Nanobody variants against a DUF2383 domain-containing protein

The target is a DUF2383 domain-containing protein from Eubacteriales, or possibly one domain of it. The site is mostly helical and mixes charged, polar and hydrophobic side chains.

Target sequence: MQLSQKEKMLLEDLKSHEQMFAQKCSEFANQAQDPQLKQIFQNMAQHEQQHVRKIDQSLSQTSGTSGQSQGMTGQKDSMLCHDMLSTEKYLSGAYNTVIFEIQDTSLRQDLNSIQSEKQRQGEEIFRYMQSKGMYTVH

Starting nanobody (VHH): QLQLVESGGGLVQAGGSLRLSCTASGSTLNMGWFRQGPGKEREFVAYIARFSGTTYYADSVKGRFTISRDNAKNTLYLQMNSLKSEDTAVYYCAASLFGLPLADGVWGKGTRVTVSS

In silico complex, binder last:
């Protein structure tokens, strides 16, 4: 399969967003106080790295991964969860946009699977928040 | 909101060189350069990814133009060598927004490059 330059740039854009998101997941895992939430964010970081590798396979690239994060202390776990849900929502939208520009059906299916994974991650965070009473009912 | 300001355009003789700069008001993800020549549609010139440093170039500029970035200064560069009259255009800096491709992101106002024979 030969990607057009437009497709390569769109995939590189998704990859950069996934790399930033993977870094964010790791930083939030460090900040989370509840061990259960730390585990959720750690697992998400691993999955986001898998997404980066999947995109790299289509780009025929070898990716080096190493980032230094600046820790943010004092953030409430509920704020971390809301931020992560917002990020998943926006990144899911980016996949939707790119999929319509891809010629290869198999690549479209791969991107679709990643987008569906983001929905599952969002549900996992929502279930966690629900279990901890992190939202207000009137 | 993120703002991009280009500089470094001007009049140059064919075969000459110019270096364009684009300063962002904050951190950016992937960035690139586009251009619009007289009576023409805007066209892609060069692209650089923030993390990987991967670059892409339009065929018309490969080997002559080099894109680079300094993330600490929030600045993007375009080194243009062996300039031709066909390179006459307004050059625009662009940066991707979170969740959007580069072309749908933020654009600068442009800097004019005129290449005389």

All structures and binding outcomes here are computed, and none was measured in an experiment. Residues are numbered sequentially along each chain, not by an antibody scheme. Each variant is made from the incumbent, the best design so far.

Binder Tyr56, just after CDR2, rests against target Gln5, Lys8 and Met9. What does p.Tyr56Ser do?

Prediction: The variant is a poorer predicted binder and is dropped. Its pose is too uncertain to assign contacts, but serine is probably too small to cover the same surface.

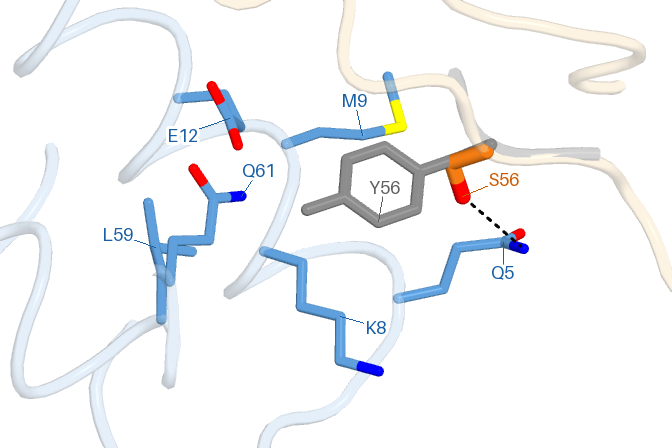
The p.Tyr56Ser site, with the old side chain gray, the new one orange and target residues including Gln5, Lys8 and Met9 blue. In every panel, a dashed line is a polar contact in that particular model; the text goes by what most predictions agree on, which may be fewer bonds.

In CDR2, binder Thr54 touches and hydrogen-bonds to target Glu12. How does p.Thr54Ser compare?

Prediction: It scores level with the incumbent, which stays. Serine hydrogen-bonds to target Glu12 and Gln61, suggesting that threonine's methyl group is dispensable.

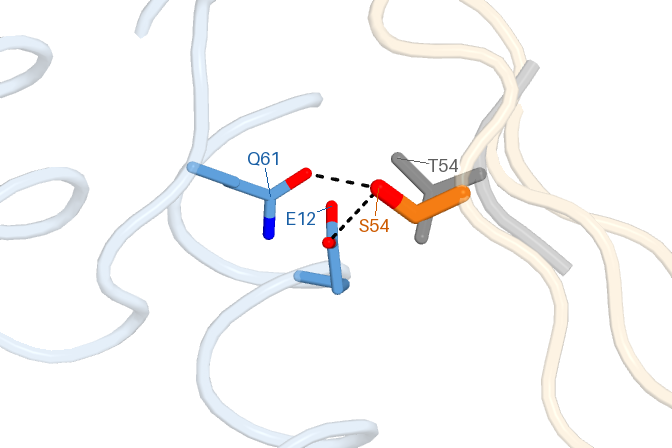
The p.Thr54Ser mutation beside target Glu12 and Gln61.

What if p.Thr54Arg replaces that threonine, and its hydrogen bond to target Glu12, with a positive side chain?

Prediction: Little changes, and Thr54 stays. Arginine forms a salt bridge with target Glu12 and a hydrogen bond to Gln61. The cost of ordering and desolvating a long side chain may cancel the benefit.

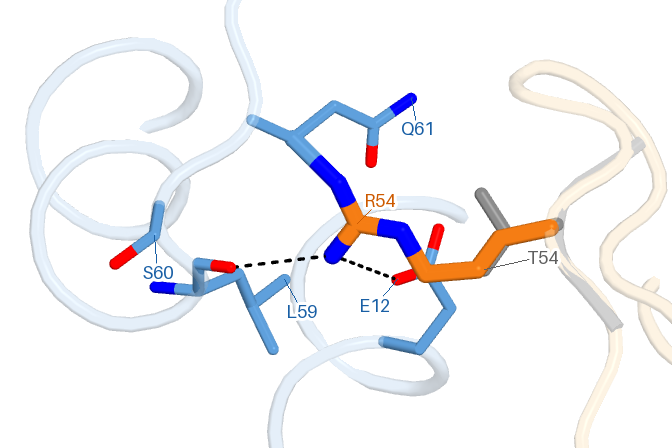
The p.Thr54Arg mutation with target Glu12, Leu59, Ser60 and Gln61.

Binder Leu97, in CDR3, only grazes target His17. What follows from p.Leu97Val?

Prediction: The variant scores above the incumbent and replaces it. The Val97 backbone hydrogen-bonds to target His17, so the benefit may come from how the loop sits.

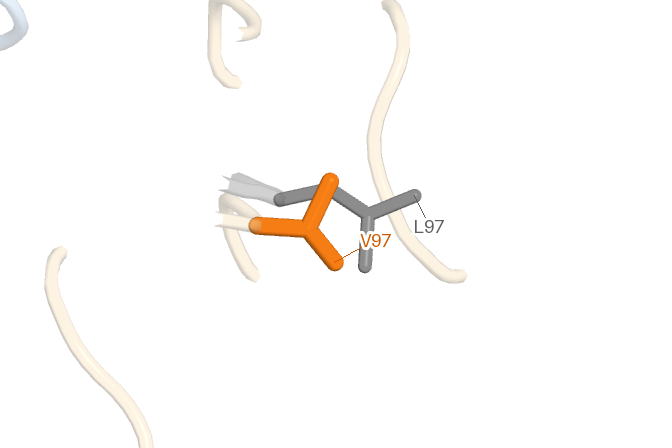
The p.Leu97Val site, with no target residue near enough to draw.

Late in CDR3, binder Gly105 has no lasting contact with the target. How does p.Gly105Tyr fare?

Prediction: It is a far better predicted binder and becomes the incumbent. Tyrosine lies against target Met9 and Asp13 and hydrogen-bonds to the latter, while some CDR2 contacts shift from target Glu12 to Gln61. The ring plausibly fills unused space, with its hydroxyl suiting the carboxylate.

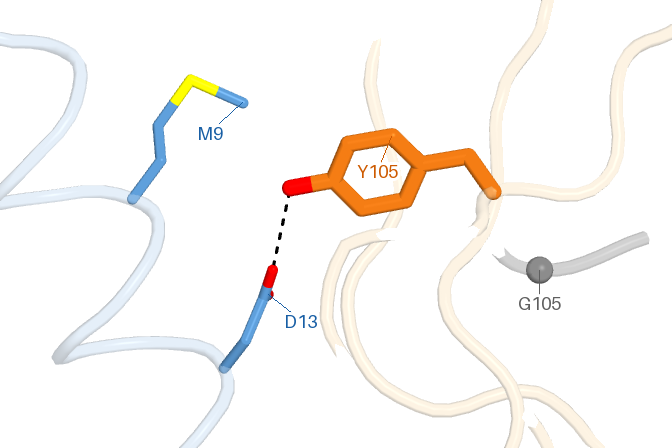
The p.Gly105Tyr mutation beside target Met9 and Asp13.

Binder Thr54 now touches and hydrogen-bonds to target Gln61. What is expected of p.Thr54Gln?

Prediction: It scores about the same and is not kept. Glutamine touches target Gln61 without the hydrogen bond, and binder Tyr105 loses some packing. Position 54 appears tolerant of varied polar side chains.

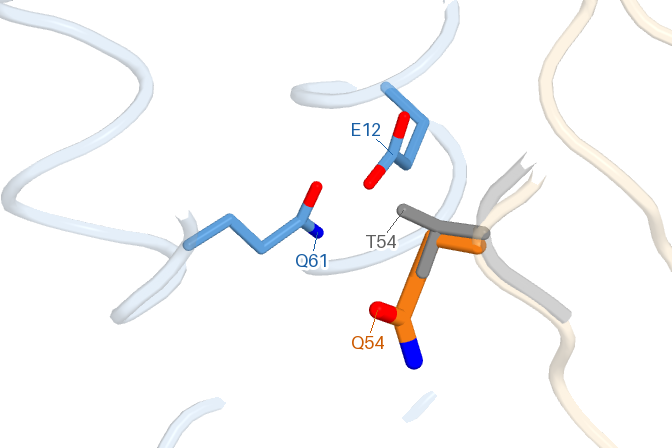
The p.Thr54Gln mutation near target Glu12 and Gln61.

The backbone of binder Gly99, in CDR3, hydrogen-bonds to target Tyr90. What happens with p.Gly99Ile?

Prediction: The mutation is expected to hurt greatly, so glycine stays. Isoleucine keeps the bond and leans on target Tyr90, but binder Phe98 loses that ring and binder Tyr105 loses its packing against target Asp13. Despite new backbone hydrogen bonds elsewhere, the branched side chain probably distorts a loop that relies on glycine's small size or flexibility.

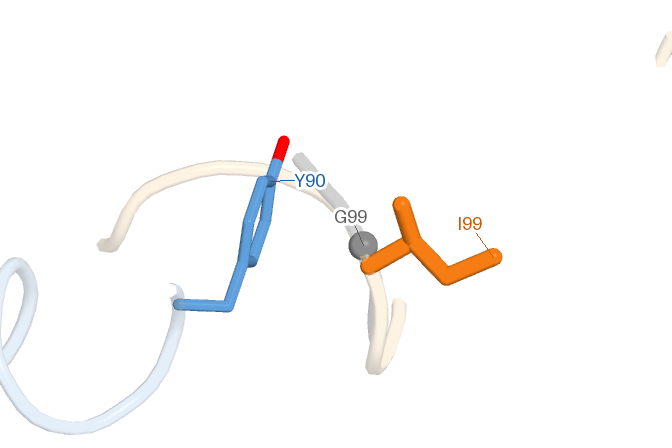
The p.Gly99Ile mutation next to target Tyr90.

Binder Leu29, in CDR1, contacts target Ser16, His17 and Met20. Binder Tyr56 now touches target Lys8 and Glu12 and hydrogen-bonds to Glu12 and Gln61, while the backbone of binder Leu100 bonds to target Tyr90. How do p.Leu29Ile, p.Tyr56Arg and p.Leu100Lys fare together?

Prediction: The variant scores far below the incumbent and is discarded. Positions 29 and 100 keep their contacts, but binder Tyr105 loses packing. Arg56 gains a salt bridge to target Glu12 while sitting near the like charge of target Lys8. Repulsion and loss of the ring are plausible causes, though no single mutation can be blamed.

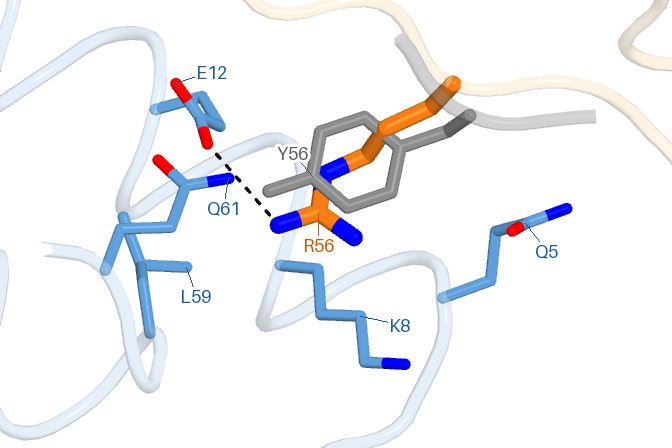
The p.Tyr56Arg mutation among target Gln5, Lys8, Glu12 and Gln61.

In CDR3, binder Phe98 nestles among target His17, Met20, Thr87 and Tyr90. What is the effect of p.Phe98Leu?

Prediction: The result is a poorer predicted binder, and Phe98 remains. Leucine reaches only target His17, apparently lacking the breadth to span this patch.

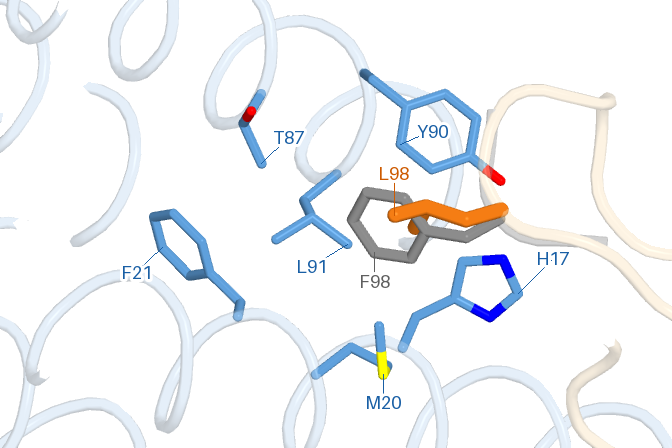
The p.Phe98Leu mutation amid target His17, Met20, Thr87 and Tyr90.

At the edge of CDR2, binder Tyr47 touches target Met9 and hydrogen-bonds to Asp13. Where does p.Tyr47Phe rank?

Prediction: It roughly ties with the incumbent, which is retained. Phenylalanine gives up the hydrogen bond and lies against target Met9 and Glu12, so the hydroxyl seems to add little.

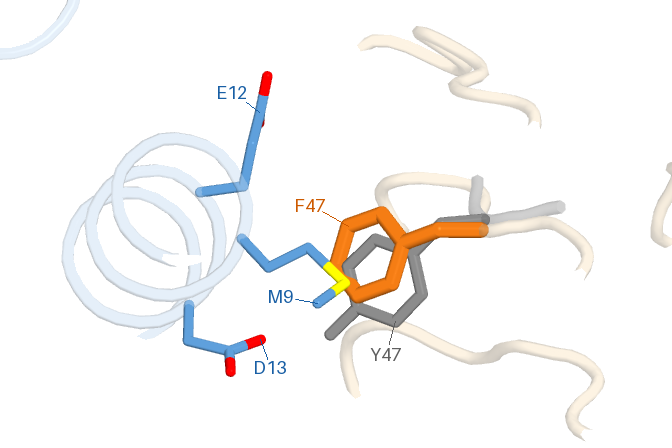
The p.Tyr47Phe mutation with target Met9, Glu12 and Asp13.

Binder Arg50 only brushes target Ser16, as binder Ser96 does target Asp13, and binder Val97 does target His17 and Tyr90. What comes of combining p.Arg50Gln, p.Ser96Lys and p.Val97Gln?

Prediction: The combination is expected to help, and all three mutations enter the incumbent. Both glutamines stay peripheral, whereas Lys96 lies against target Asp13 and forms a salt bridge with it. That charge pairing is a likely contributor, although it is not tested alone.

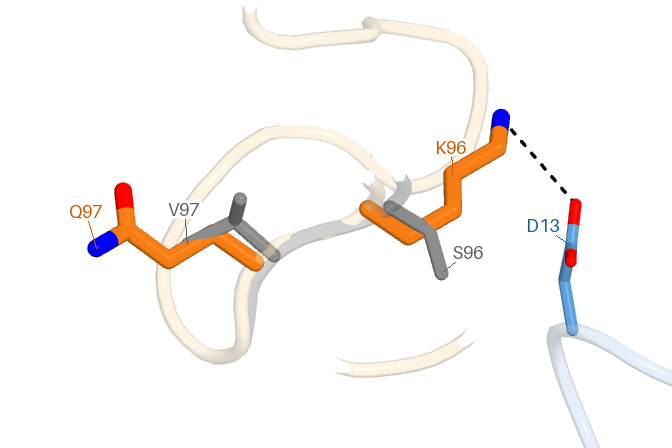
The p.Ser96Lys and p.Val97Gln mutations with target Asp13.

Binder Gln97 has only glancing contact with target His17 and Tyr90. What does reverting it, p.Gln97Val, do?

Prediction: It makes no clear difference, and Gln97 stays. Valine is just as peripheral, which suggests that the preceding gain comes from position 96, position 50 or both.

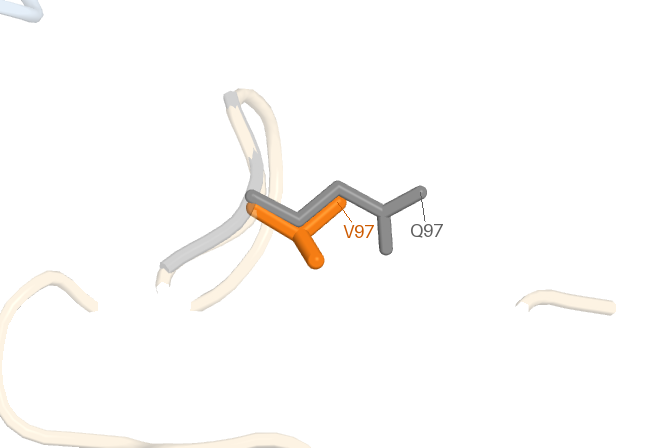
The p.Gln97Val site, with no target residue within drawing range.

Binder Phe51, in CDR2, covers target Ser16, Gln19 and Met20. How does p.Phe51Ser score?

Prediction: It scores on a par with the incumbent and is not adopted. Serine hydrogen-bonds to target Gln19, and neighbouring contacts rearrange, perhaps making up for the missing ring.

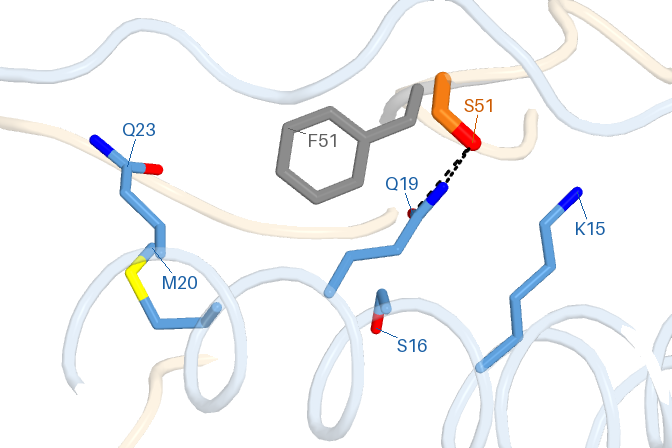
The p.Phe51Ser mutation facing target Ser16, Gln19 and Met20.

Binder Lys96 pairs with target Asp13, while binder Pro101 and Ala103 skim target Tyr90 and Thr97, respectively. What about p.Lys96Arg, p.Pro101Leu and p.Ala103Gly together?

Prediction: This variant scores below the incumbent and is set aside. Arg96 keeps the salt bridge, Leu101 meets target Tyr90, and Gly103 has no stable contact. Binder Tyr47 and Thr54 lose hydrogen bonds to target Met9 and Glu12, respectively. Removing proline and adding glycine may loosen CDR3, but the three effects cannot be separated.

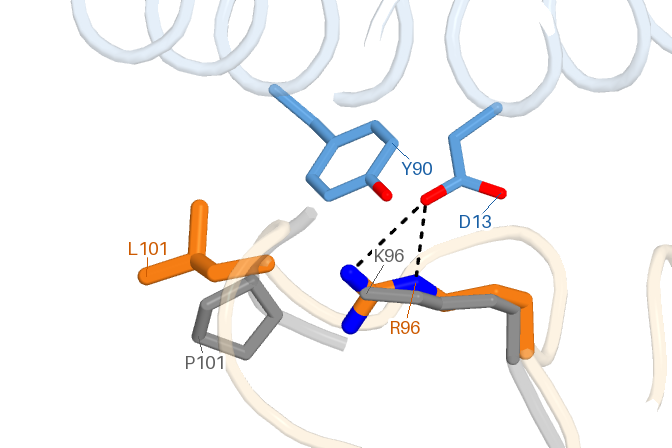
The p.Lys96Arg and p.Pro101Leu mutations with target Asp13 and Tyr90.

In CDR2, binder Ser52 scarcely reaches target Glu12, Lys15 and Gln61. What does p.Ser52Glu bring?

Prediction: It is expected neither to help nor to hurt, so serine stays. Glutamate forms a salt bridge with target Lys15 and hydrogen-bonds to target Gln19 and the Gly64 backbone. It also approaches the negative charge of target Asp56, which may offset those gains.

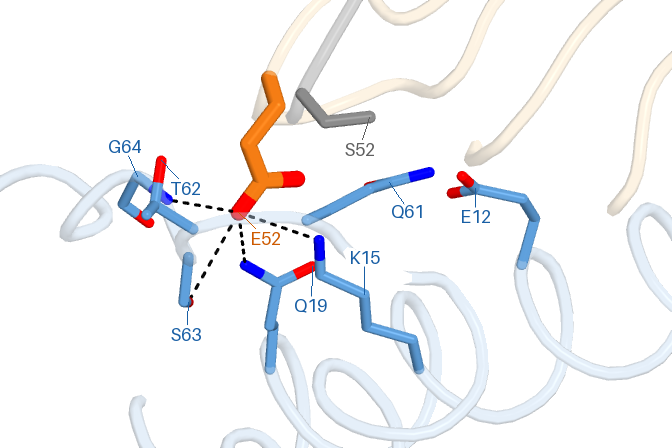
The p.Ser52Glu mutation near target Lys15, Gln19 and Gly64.

Binder Phe98 still sits among target His17, Met20, Thr87 and Tyr90. How does p.Phe98Leu fare in the present incumbent?

Prediction: It is again a poorer predicted binder and is rejected. Leucine touches target His17 and Tyr90 but misses Met20 and Thr87, supporting the inference that this patch favors a broad ring.

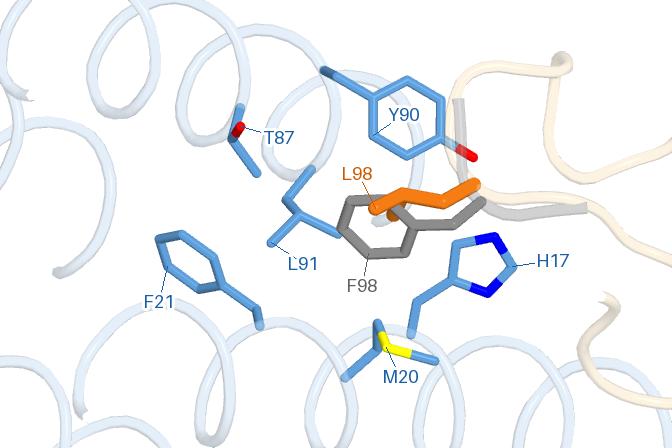
The p.Phe98Leu site with target His17, Met20, Thr87 and Tyr90.

The best design overall carries p.Arg50Gln, p.Ser96Lys, p.Leu97Gln and p.Gly105Tyr. It is a far better predicted binder than the start, and its interface is modelled with confidence.

Final sequence: QLQLVESGGGLVQAGGSLRLSCTASGSTLNMGWFRQGPGKEREFVAYIAQFSGTTYYADSVKGRFTISRDNAKNTLYLQMNSLKSEDTAVYYCAAKQFGLPLADYVWGKGTRVTVSS

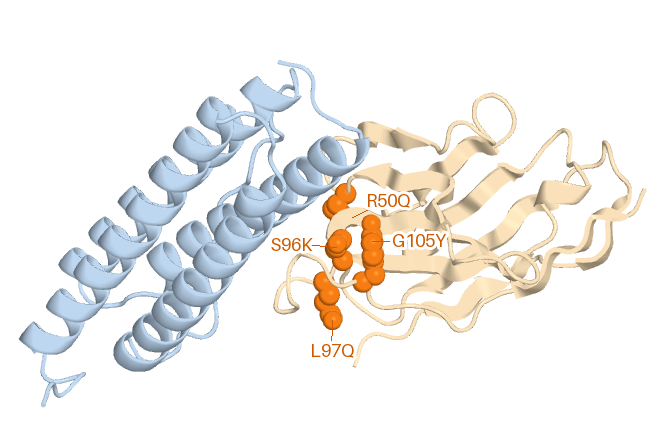
The whole final complex, with the target pale blue, the binder pale orange and side chains that differ from the start as orange spheres.

Against this target, the predictions favor aromatic side chains at three binder positions: Phe98 among target His17, Met20, Thr87 and Tyr90; Tyr56 over target Gln5, Lys8 and Met9; and Tyr105. The last brings a large gain when it first meets target Met9 and Asp13, although those contacts are not evident in the final model and may not be the whole explanation. They also favor the combination that puts binder Lys96 opposite target Asp13. Binder Leu29, Asn30 and Leu102 add contacts whose individual worth is untested.

Binder position 47 accepts either tyrosine or phenylalanine, and positions 51, 52 and 54 tolerate the substitutions tried, with new salt bridges at 52 or 54 bringing no predicted gain. At 97, valine scores above leucine, and glutamine does about as well as valine. The predictions argue against losing the rings at 56 or 98, against bulk at Gly99 and, less certainly, against placing positive charge beside target Lys8 or loosening CDR3.